# Reshaping a nanobody against a MoaD/ThiS family protein

The target is a MoaD/ThiS family protein from Actinomycetes: MDTTSVRVRYWAGAEAAAGVQTEDLDVSGANPVTVGHVRRAALAAHPTMGDVLARCSALADGRRLDDDAVVAEGVTVELLPPFAGG

The starting nanobody, numbered sequentially along its chain, is: QVQLVESGGGLVQAGGSLRLSCAASGSIFNIYLMGWYRQAPGKERELVAAIDSDGGTLYADSVKGRFTISRDNAKNTVYLQMNSLKPEDTAVYYCNFGAEEPTPGGLIDVGYWGKGTPVTVSS

Folding the sequences together gives this model.
Amino acid sequence: MDTTSVRVRYWAGAEAAAGVQTEDLDVSGANPVTVGHVRRAALAAHPTMGDVLARCSALADGRRLDDDAVVAEGVTVELLPPFAGG
Amino acid sequence: QVQLVESGGGLVQAGGSLRLSCAASGSIFNIYLMGWYRQAPGKERELVAAIDSDGGTLYADSVKGRFTISRDNAKNTVYLQMNSLKPEDTAVYYCNFGAEEPTPGGLIDVGYWGKGTPVTVSS
């Protein structure tokens, strides 16, 4: 019924690798939910994304979050690979 | 306290153009990311375009080829040139600066936000 999920948006090469722009990832085994848990859930959902996911920065509420950072309920995590062209 | 101030929003016909600008009202220690988000009624706020301190850019697929983000590092100002506007682009547009700020315990990441500038694209 109710599960712990986190909305994730994939950008650029991460979107291409995931095959989807946005999805809700199940993180129900985590308390608190961290960026690391979200990254692992994304890998479980998209096993071929390993290298791309490892290089993504996580952004929420307009700022970077380290893998140890807690993801607040209702927050979308943006997964941003290194910016191209820069 | 720092506030971001957007300008350039308004009402425009489909196919038209607008240029949004955003600057900080005071000093920010270290800006590593500038971006534009938008929020349409009843929808979540979504990132539309971002530019990093080296000028690298990233766009949502829905705006690629139509929107261009740029920055003026001397003025700590971010711009969004919006061309070929569609009714689906109707939203409140918010600028955001992702930054590091010093505290007694070290550097922390802080998101600064504007109050938003409404953009309406009529058919």

All structures and binding effects here are computed, not measured.

## Around the target's D61–R64 loop

The first mutant combines Y32H in CDR1 with G111A in CDR3. The binder's Y32 rests against target R64 and hydrogen-bonds to its backbone, while G111 only grazes target D61, G62 and R63. Basically, the pair pushes predicted binding upward, and it becomes the running best. H32 stays against R64 without the hydrogen bond, and A111 settles onto G62 and R63, where its methyl group may fill a small gap.

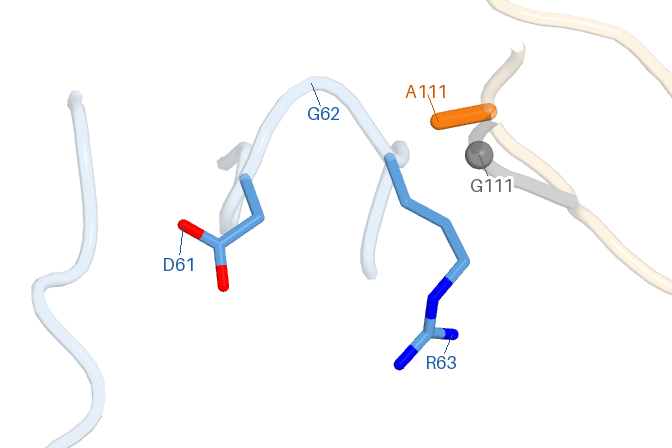
G111A beside target D61, G62 and R63, with the old side chain gray, the new one orange and the target blue. Only one of the repeated predictions is pictured each time, with dashes for its possible hydrogen bonds; the discussion ignores those that don't recur across predictions.

Next, A111L changes that alanine, alongside G55T and Y59F in CDR2. G55 skims target A84 and G86, and Y59 brushes target A12. Against the running best, these replacements are predicted to leave a far poorer binder. No reliable pose emerges. Leucine may be too large for the space at 111, though the CDR2 changes could also be responsible.

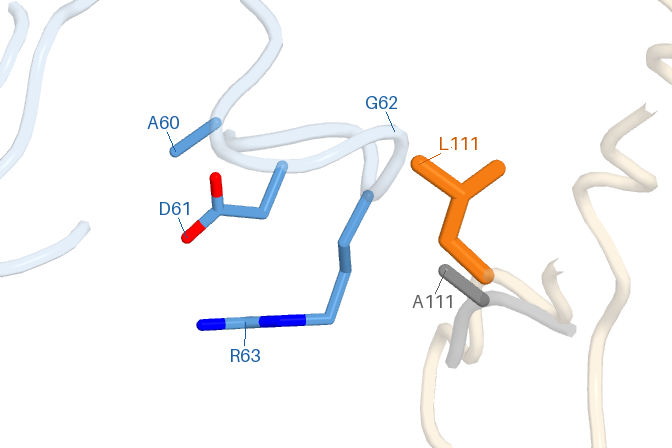
A111L beside target A60, D61, G62 and R63.

## CDR2 and the hydrophobic patch

I51L, D52S and L58T all fall in CDR2. I51 grazes target F83, D52 leans on it, and L58 lies against target A12, L80, P81 and F83. The predicted call: sharply reduced binding. L51 and S52 keep similar contacts, but T58 reaches only target W11 and F83, and the binder's T57 loses its backbone hydrogen bond with target A84. Smaller, more polar threonine probably covers this greasy surface less well.

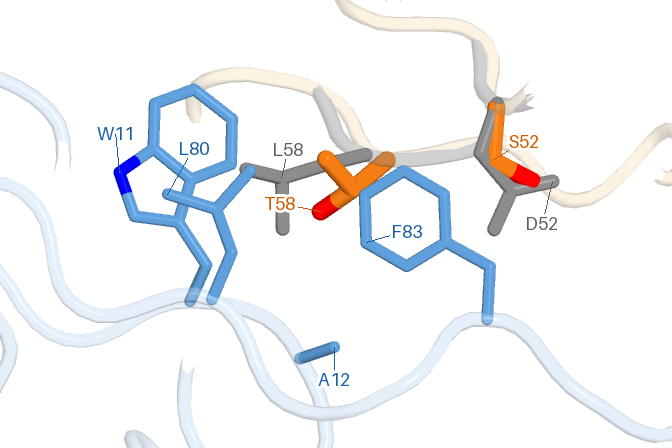
L58T and D52S with target W11, A12, L80 and F83.

## The charges around target R64

E100R and E101R reverse two CDR3 charges. E100 forms a salt bridge with target R64, while E101 has no stable partner. In this mutant, modelled recognition of the target is about the same, and the running best stays. R100 now sits near the like-charged R64, which suggests the original salt bridge is dispensable.

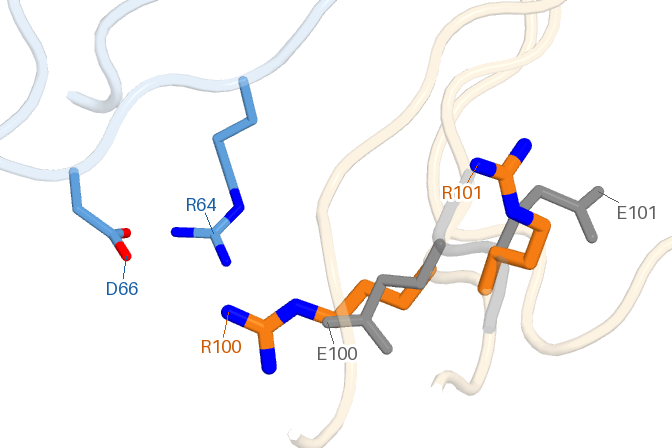
E100R and E101R near target R64 and D66.

D109P replaces another CDR3 acid, together with D52N and G56S. D109 touches target R63 and salt-bridges R64, D52 meets target F83, and G56 skims the target's F83–G86 tail. Carrying these, the nanobody is predicted to be a much weaker binder than the running best. It cannot be placed with confidence. Proline removes the charge and restricts the backbone, one plausible cause among the three changes.

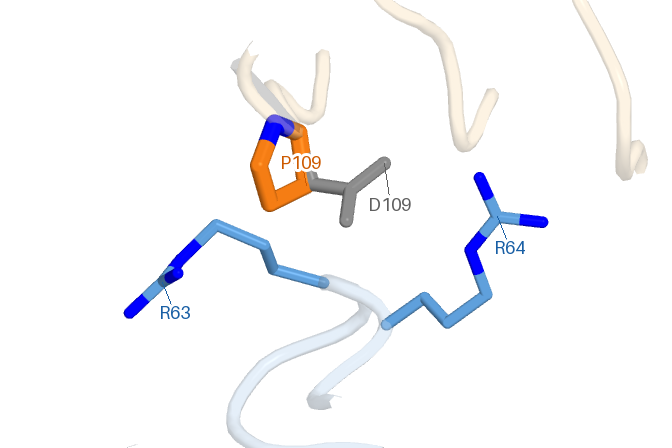
D109P beside target R63 and R64.

H32M, G98R and V110L surround the same target loop: H32 rests on R64, while CDR3's G98 and V110 lightly touch G62 and R63, respectively. Introducing them is expected to lower binding steeply. There is no dependable pose to explain why, although arginine may not fit where glycine sat.

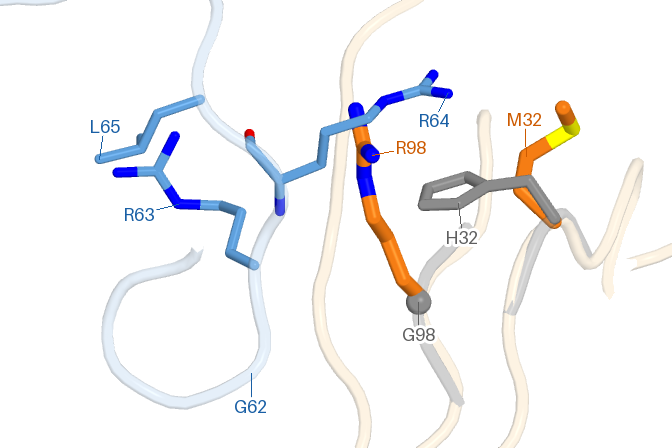
G98R and H32M beside target G62, R63, R64 and L65.

H32E puts an acid at the position resting on target R64, and L58W enlarges the leucine lying over target L80 and F83. The pair pushes predicted binding far downward. E32 does form a salt bridge with R64, and W58 meets target W11 and L80, but the pose shifts and the binder's L33 and A50 both lose F83. The bulky tryptophan may be prying that patch apart.

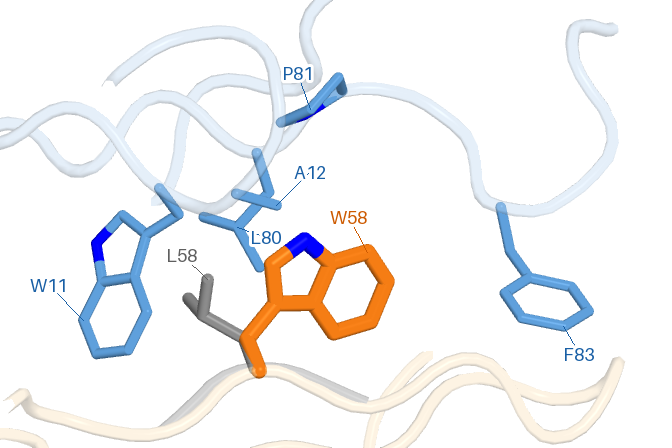
L58W among target W11, A12, L80, P81 and F83.

## CDR1 and the edge of the interface

L33M comes with A99V. In CDR1, L33 nestles against target L59 and F83, whereas CDR3's A99 makes no lasting contact. Against the running best, the binder is predicted to be essentially unchanged, so the pair is not kept. M33 retains the same partners, as suits another hydrophobic side chain of similar size, and V99 stays clear of the target.

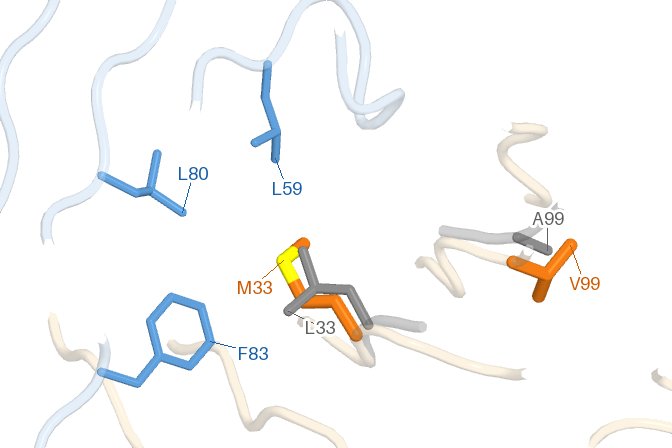
L33M and A99V, with target L59, L80 and F83.

A99V returns with N30G in CDR1, and neither original residue steadily touches the target. The predicted call: reduced binding. The new residues make no steady contact either, so contacts do not explain the drop. Glycine might loosen CDR1.

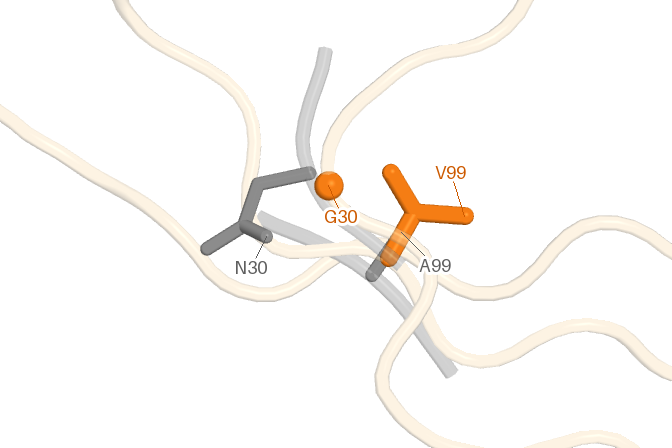
N30G and A99V, with no target residue close enough to draw.

## CDR3 and the target's tail

G55P, D109E and A111T arrive together. G55 lies lightly against the target's tail, D109 pairs with target R64, and A111 sits on target G62 and R63. In this mutant, computed recognition is far poorer. P55 still skims the tail and E109 keeps the salt bridge, but T111 only grazes the loop, and the binder's W113 loses its hydrogen bond to the backbone of target D61. Branched threonine may seat less snugly than alanine.

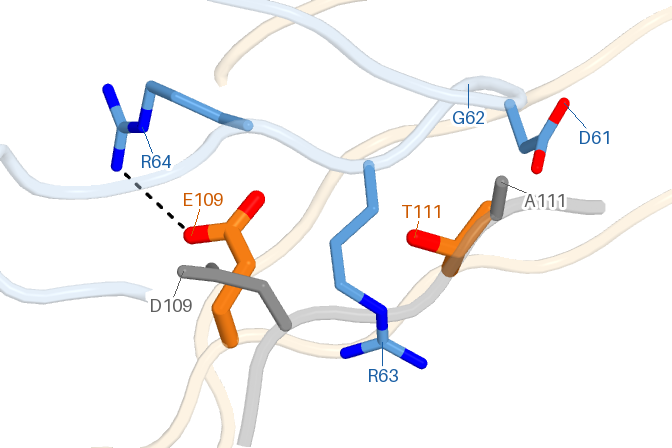
D109E and A111T beside target D61, G62, R63 and R64.

E100R and E101R reappear with A111G, giving up both E100's salt bridge to target R64 and the methyl group on target G62 and R63. Carrying all three, the nanobody is predicted to bind much more weakly, and no trustworthy pose is found. The two arginines alone made little difference, so the comparison singles out A111G, at least in this background. The methyl group probably helps seat CDR3.

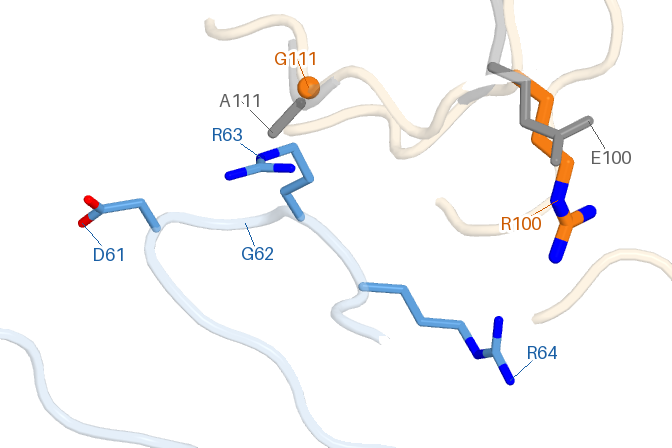
A111G and E100R with target D61, G62, R63 and R64.

L33V shortens the side chain touching target L59 and F83, while G56K adds a long one where glycine skims the tail. Introducing both is expected to lower binding greatly. K56 reaches target F83 and G85, but V33 loses L59. Valine may be too short, or CDR2 may need glycine's backbone freedom.

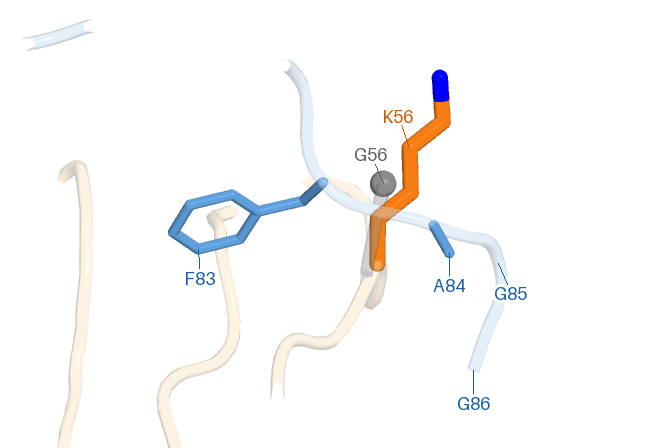
G56K along target F83, A84, G85 and G86.

L33M and E100R now join L107P in CDR3. L33 touches target L59 and F83, E100 pairs with target R64, and L107 has no regular partner. Basically, this trio pushes predicted binding upward, and it becomes the running best.

M33 keeps its hydrophobic contacts, and R100, though still near R64, forms a salt bridge with target D66. The binder's N96 also gains a hydrogen bond to the backbone of target G62. P107 makes no steady contact but may stiffen CDR3. The other two replacements appeared earlier in neutral mutants, so the gain could come from the proline or from the combination.

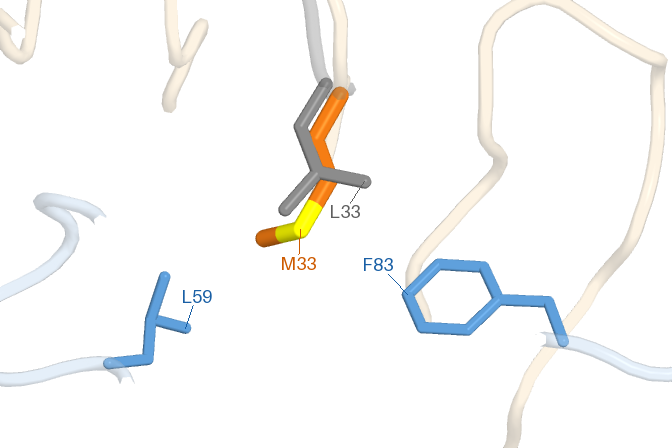
L33M against target L59 and F83.

## CDR2 and the neighboring loops

On this new background, D52N alters the residue against target F83, and A111G removes the methyl group touching target R63. Against the running best, the pair is predicted to leave a far poorer binder. The nanobody adopts a different pose, with N52 on target W11 and G111 without a steady partner. This fits a need for alanine at 111, although D52N may contribute.

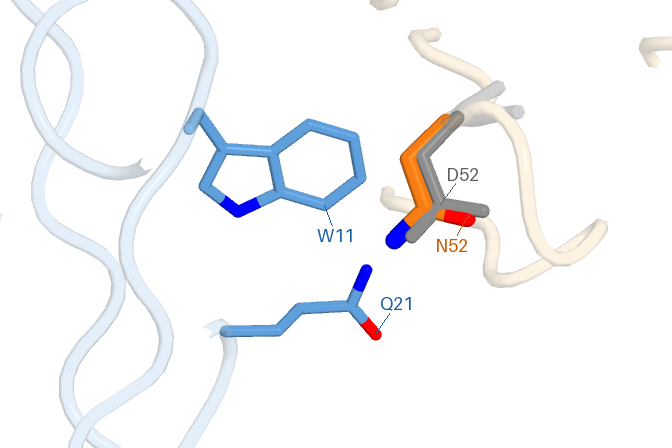
D52N with target W11 and Q21.

G56H and Y59V change CDR2 residues that brush the target's tail and W11, respectively, while N96V replaces the CDR3 side chain hydrogen-bonded to target G62. The predicted call: greatly reduced binding. The pose is too uncertain to read. Valine's side chain cannot make that hydrogen bond, and histidine may crowd the tail.

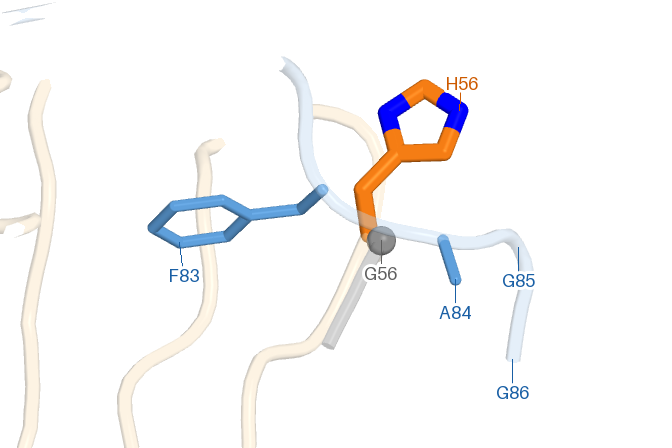
G56H along target F83, A84, G85 and G86.

T57R, L58K and D109S span both sides of the site. T57 shares a backbone hydrogen bond with target A84, L58 covers target W11, L80 and F83, and D109 pairs with target R64. In this mutant, modelled recognition is much poorer, with no convincing pose. Putting a charge on the hydrophobic patch and removing a salt bridge could each be costly.

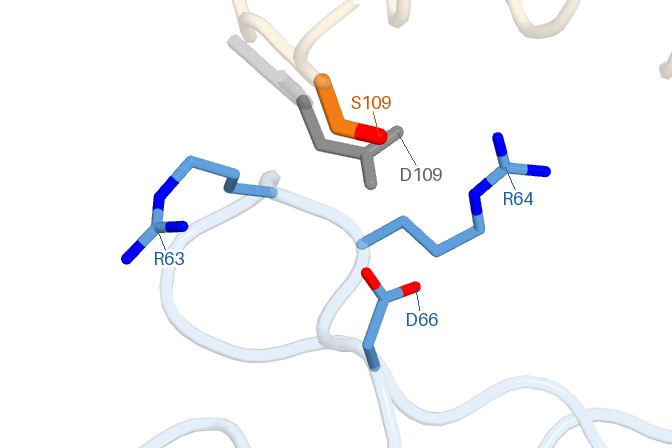
D109S near target R63, R64 and D66.

N30G and E101R replace two residues with no stable target contact. Carrying them, the nanobody is predicted to be a weaker binder than the running best. Neither gains a partner, so contacts again offer no explanation. N30G is the likelier cause, since it has now featured in two declines with companions that were tolerated elsewhere.

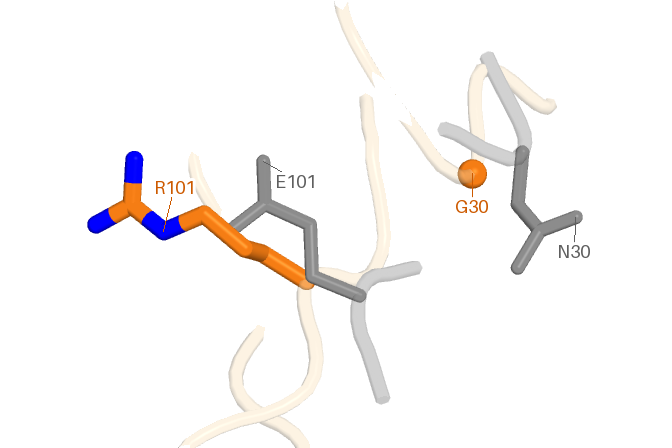
N30G and E101R, with no target residue near enough to show.

I51F and G56I enlarge CDR2 residues that graze target F83, while R100D reverses the charge paired with target D66. Introducing these is expected to lower binding severely. No pose is reliable, but crowding in CDR2 and repulsion from D66 are both plausible.

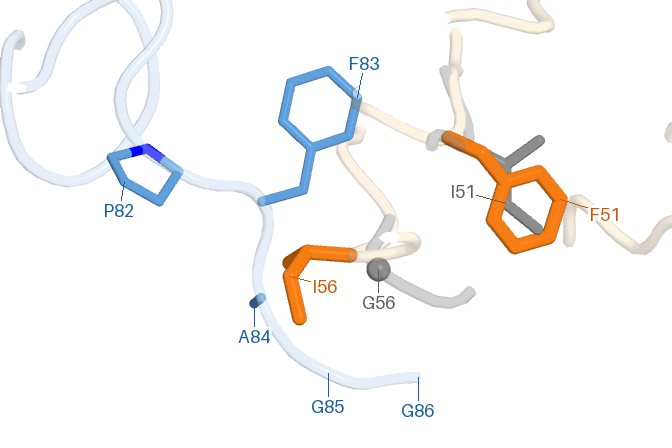
G56I and I51F beside target P82 through G86.

G55N accompanies a return of L58W. G55 just reaches target G86, and L58 rests on target W11, L80 and F83. Together, the replacements push predicted binding far downward. N55 has no steady contact, while W58 keeps leucine's partners and adds a hydrogen bond to the backbone of target P81. However, the binder's M33 loses F83 and its T57 loses the bond to target A84. As before, tryptophan seems to fit at its neighbors' expense.

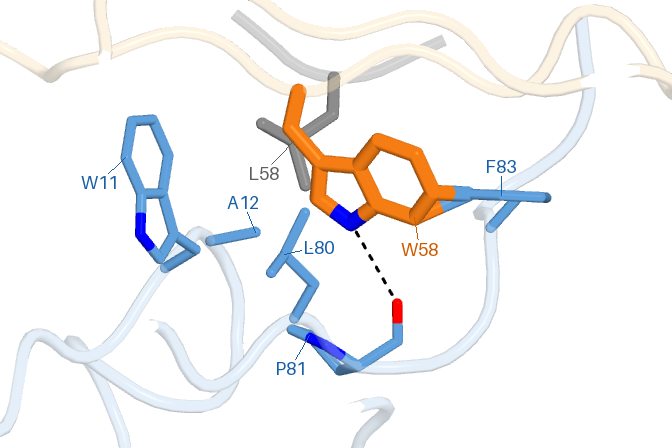
L58W among target W11, A12, L80, P81 and F83.

## The whole interface

The best design overall carries Y32H, L33M, E100R, L107P and G111A. It is predicted to bind far better than the starting nanobody, with moderate confidence in the modelled interface.

Its sequence is: QVQLVESGGGLVQAGGSLRLSCAASGSIFNIHMMGWYRQAPGKERELVAAIDSDGGTLYADSVKGRFTISRDNAKNTVYLQMNSLKPEDTAVYYCNFGAREPTPGGPIDVAYWGKGTPVTVSS

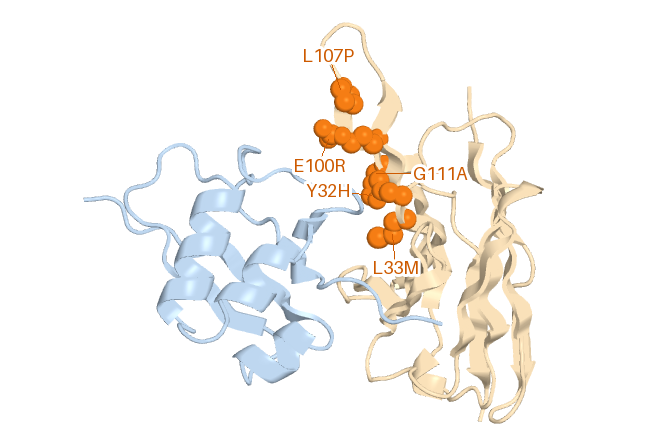
The final complex, with the target pale blue, the binder pale orange and side chains that differ from the start as orange spheres.

Over the target's W11, L59, L80 and F83, the predictions favor medium-sized hydrophobic side chains: methionine or leucine at binder position 33 and leucine at 58, supported by the binder's L47, A50, D52 and A60. The backbone of binder T57 holds target A84.

At the target's D61–D66 loop, they favor alanine at binder position 111, the best-isolated preference. The binder's N96 supplies a hydrogen bond, H32 and W113 provide rings to rest on the loop, and D109 offers an acid to target R64. Position 100 accepts glutamate facing R64 or arginine facing D66.

The predictions disfavor glycine or larger side chains at 111, tryptophan or polar residues at 58, glycine at 30, and replacing the binder's D52, G55, G56 or D109. Most of these warnings come from combined replacements, so individual blame remains uncertain. A new salt bridge or hydrogen bond appears to be poor compensation for disturbed packing around target F83.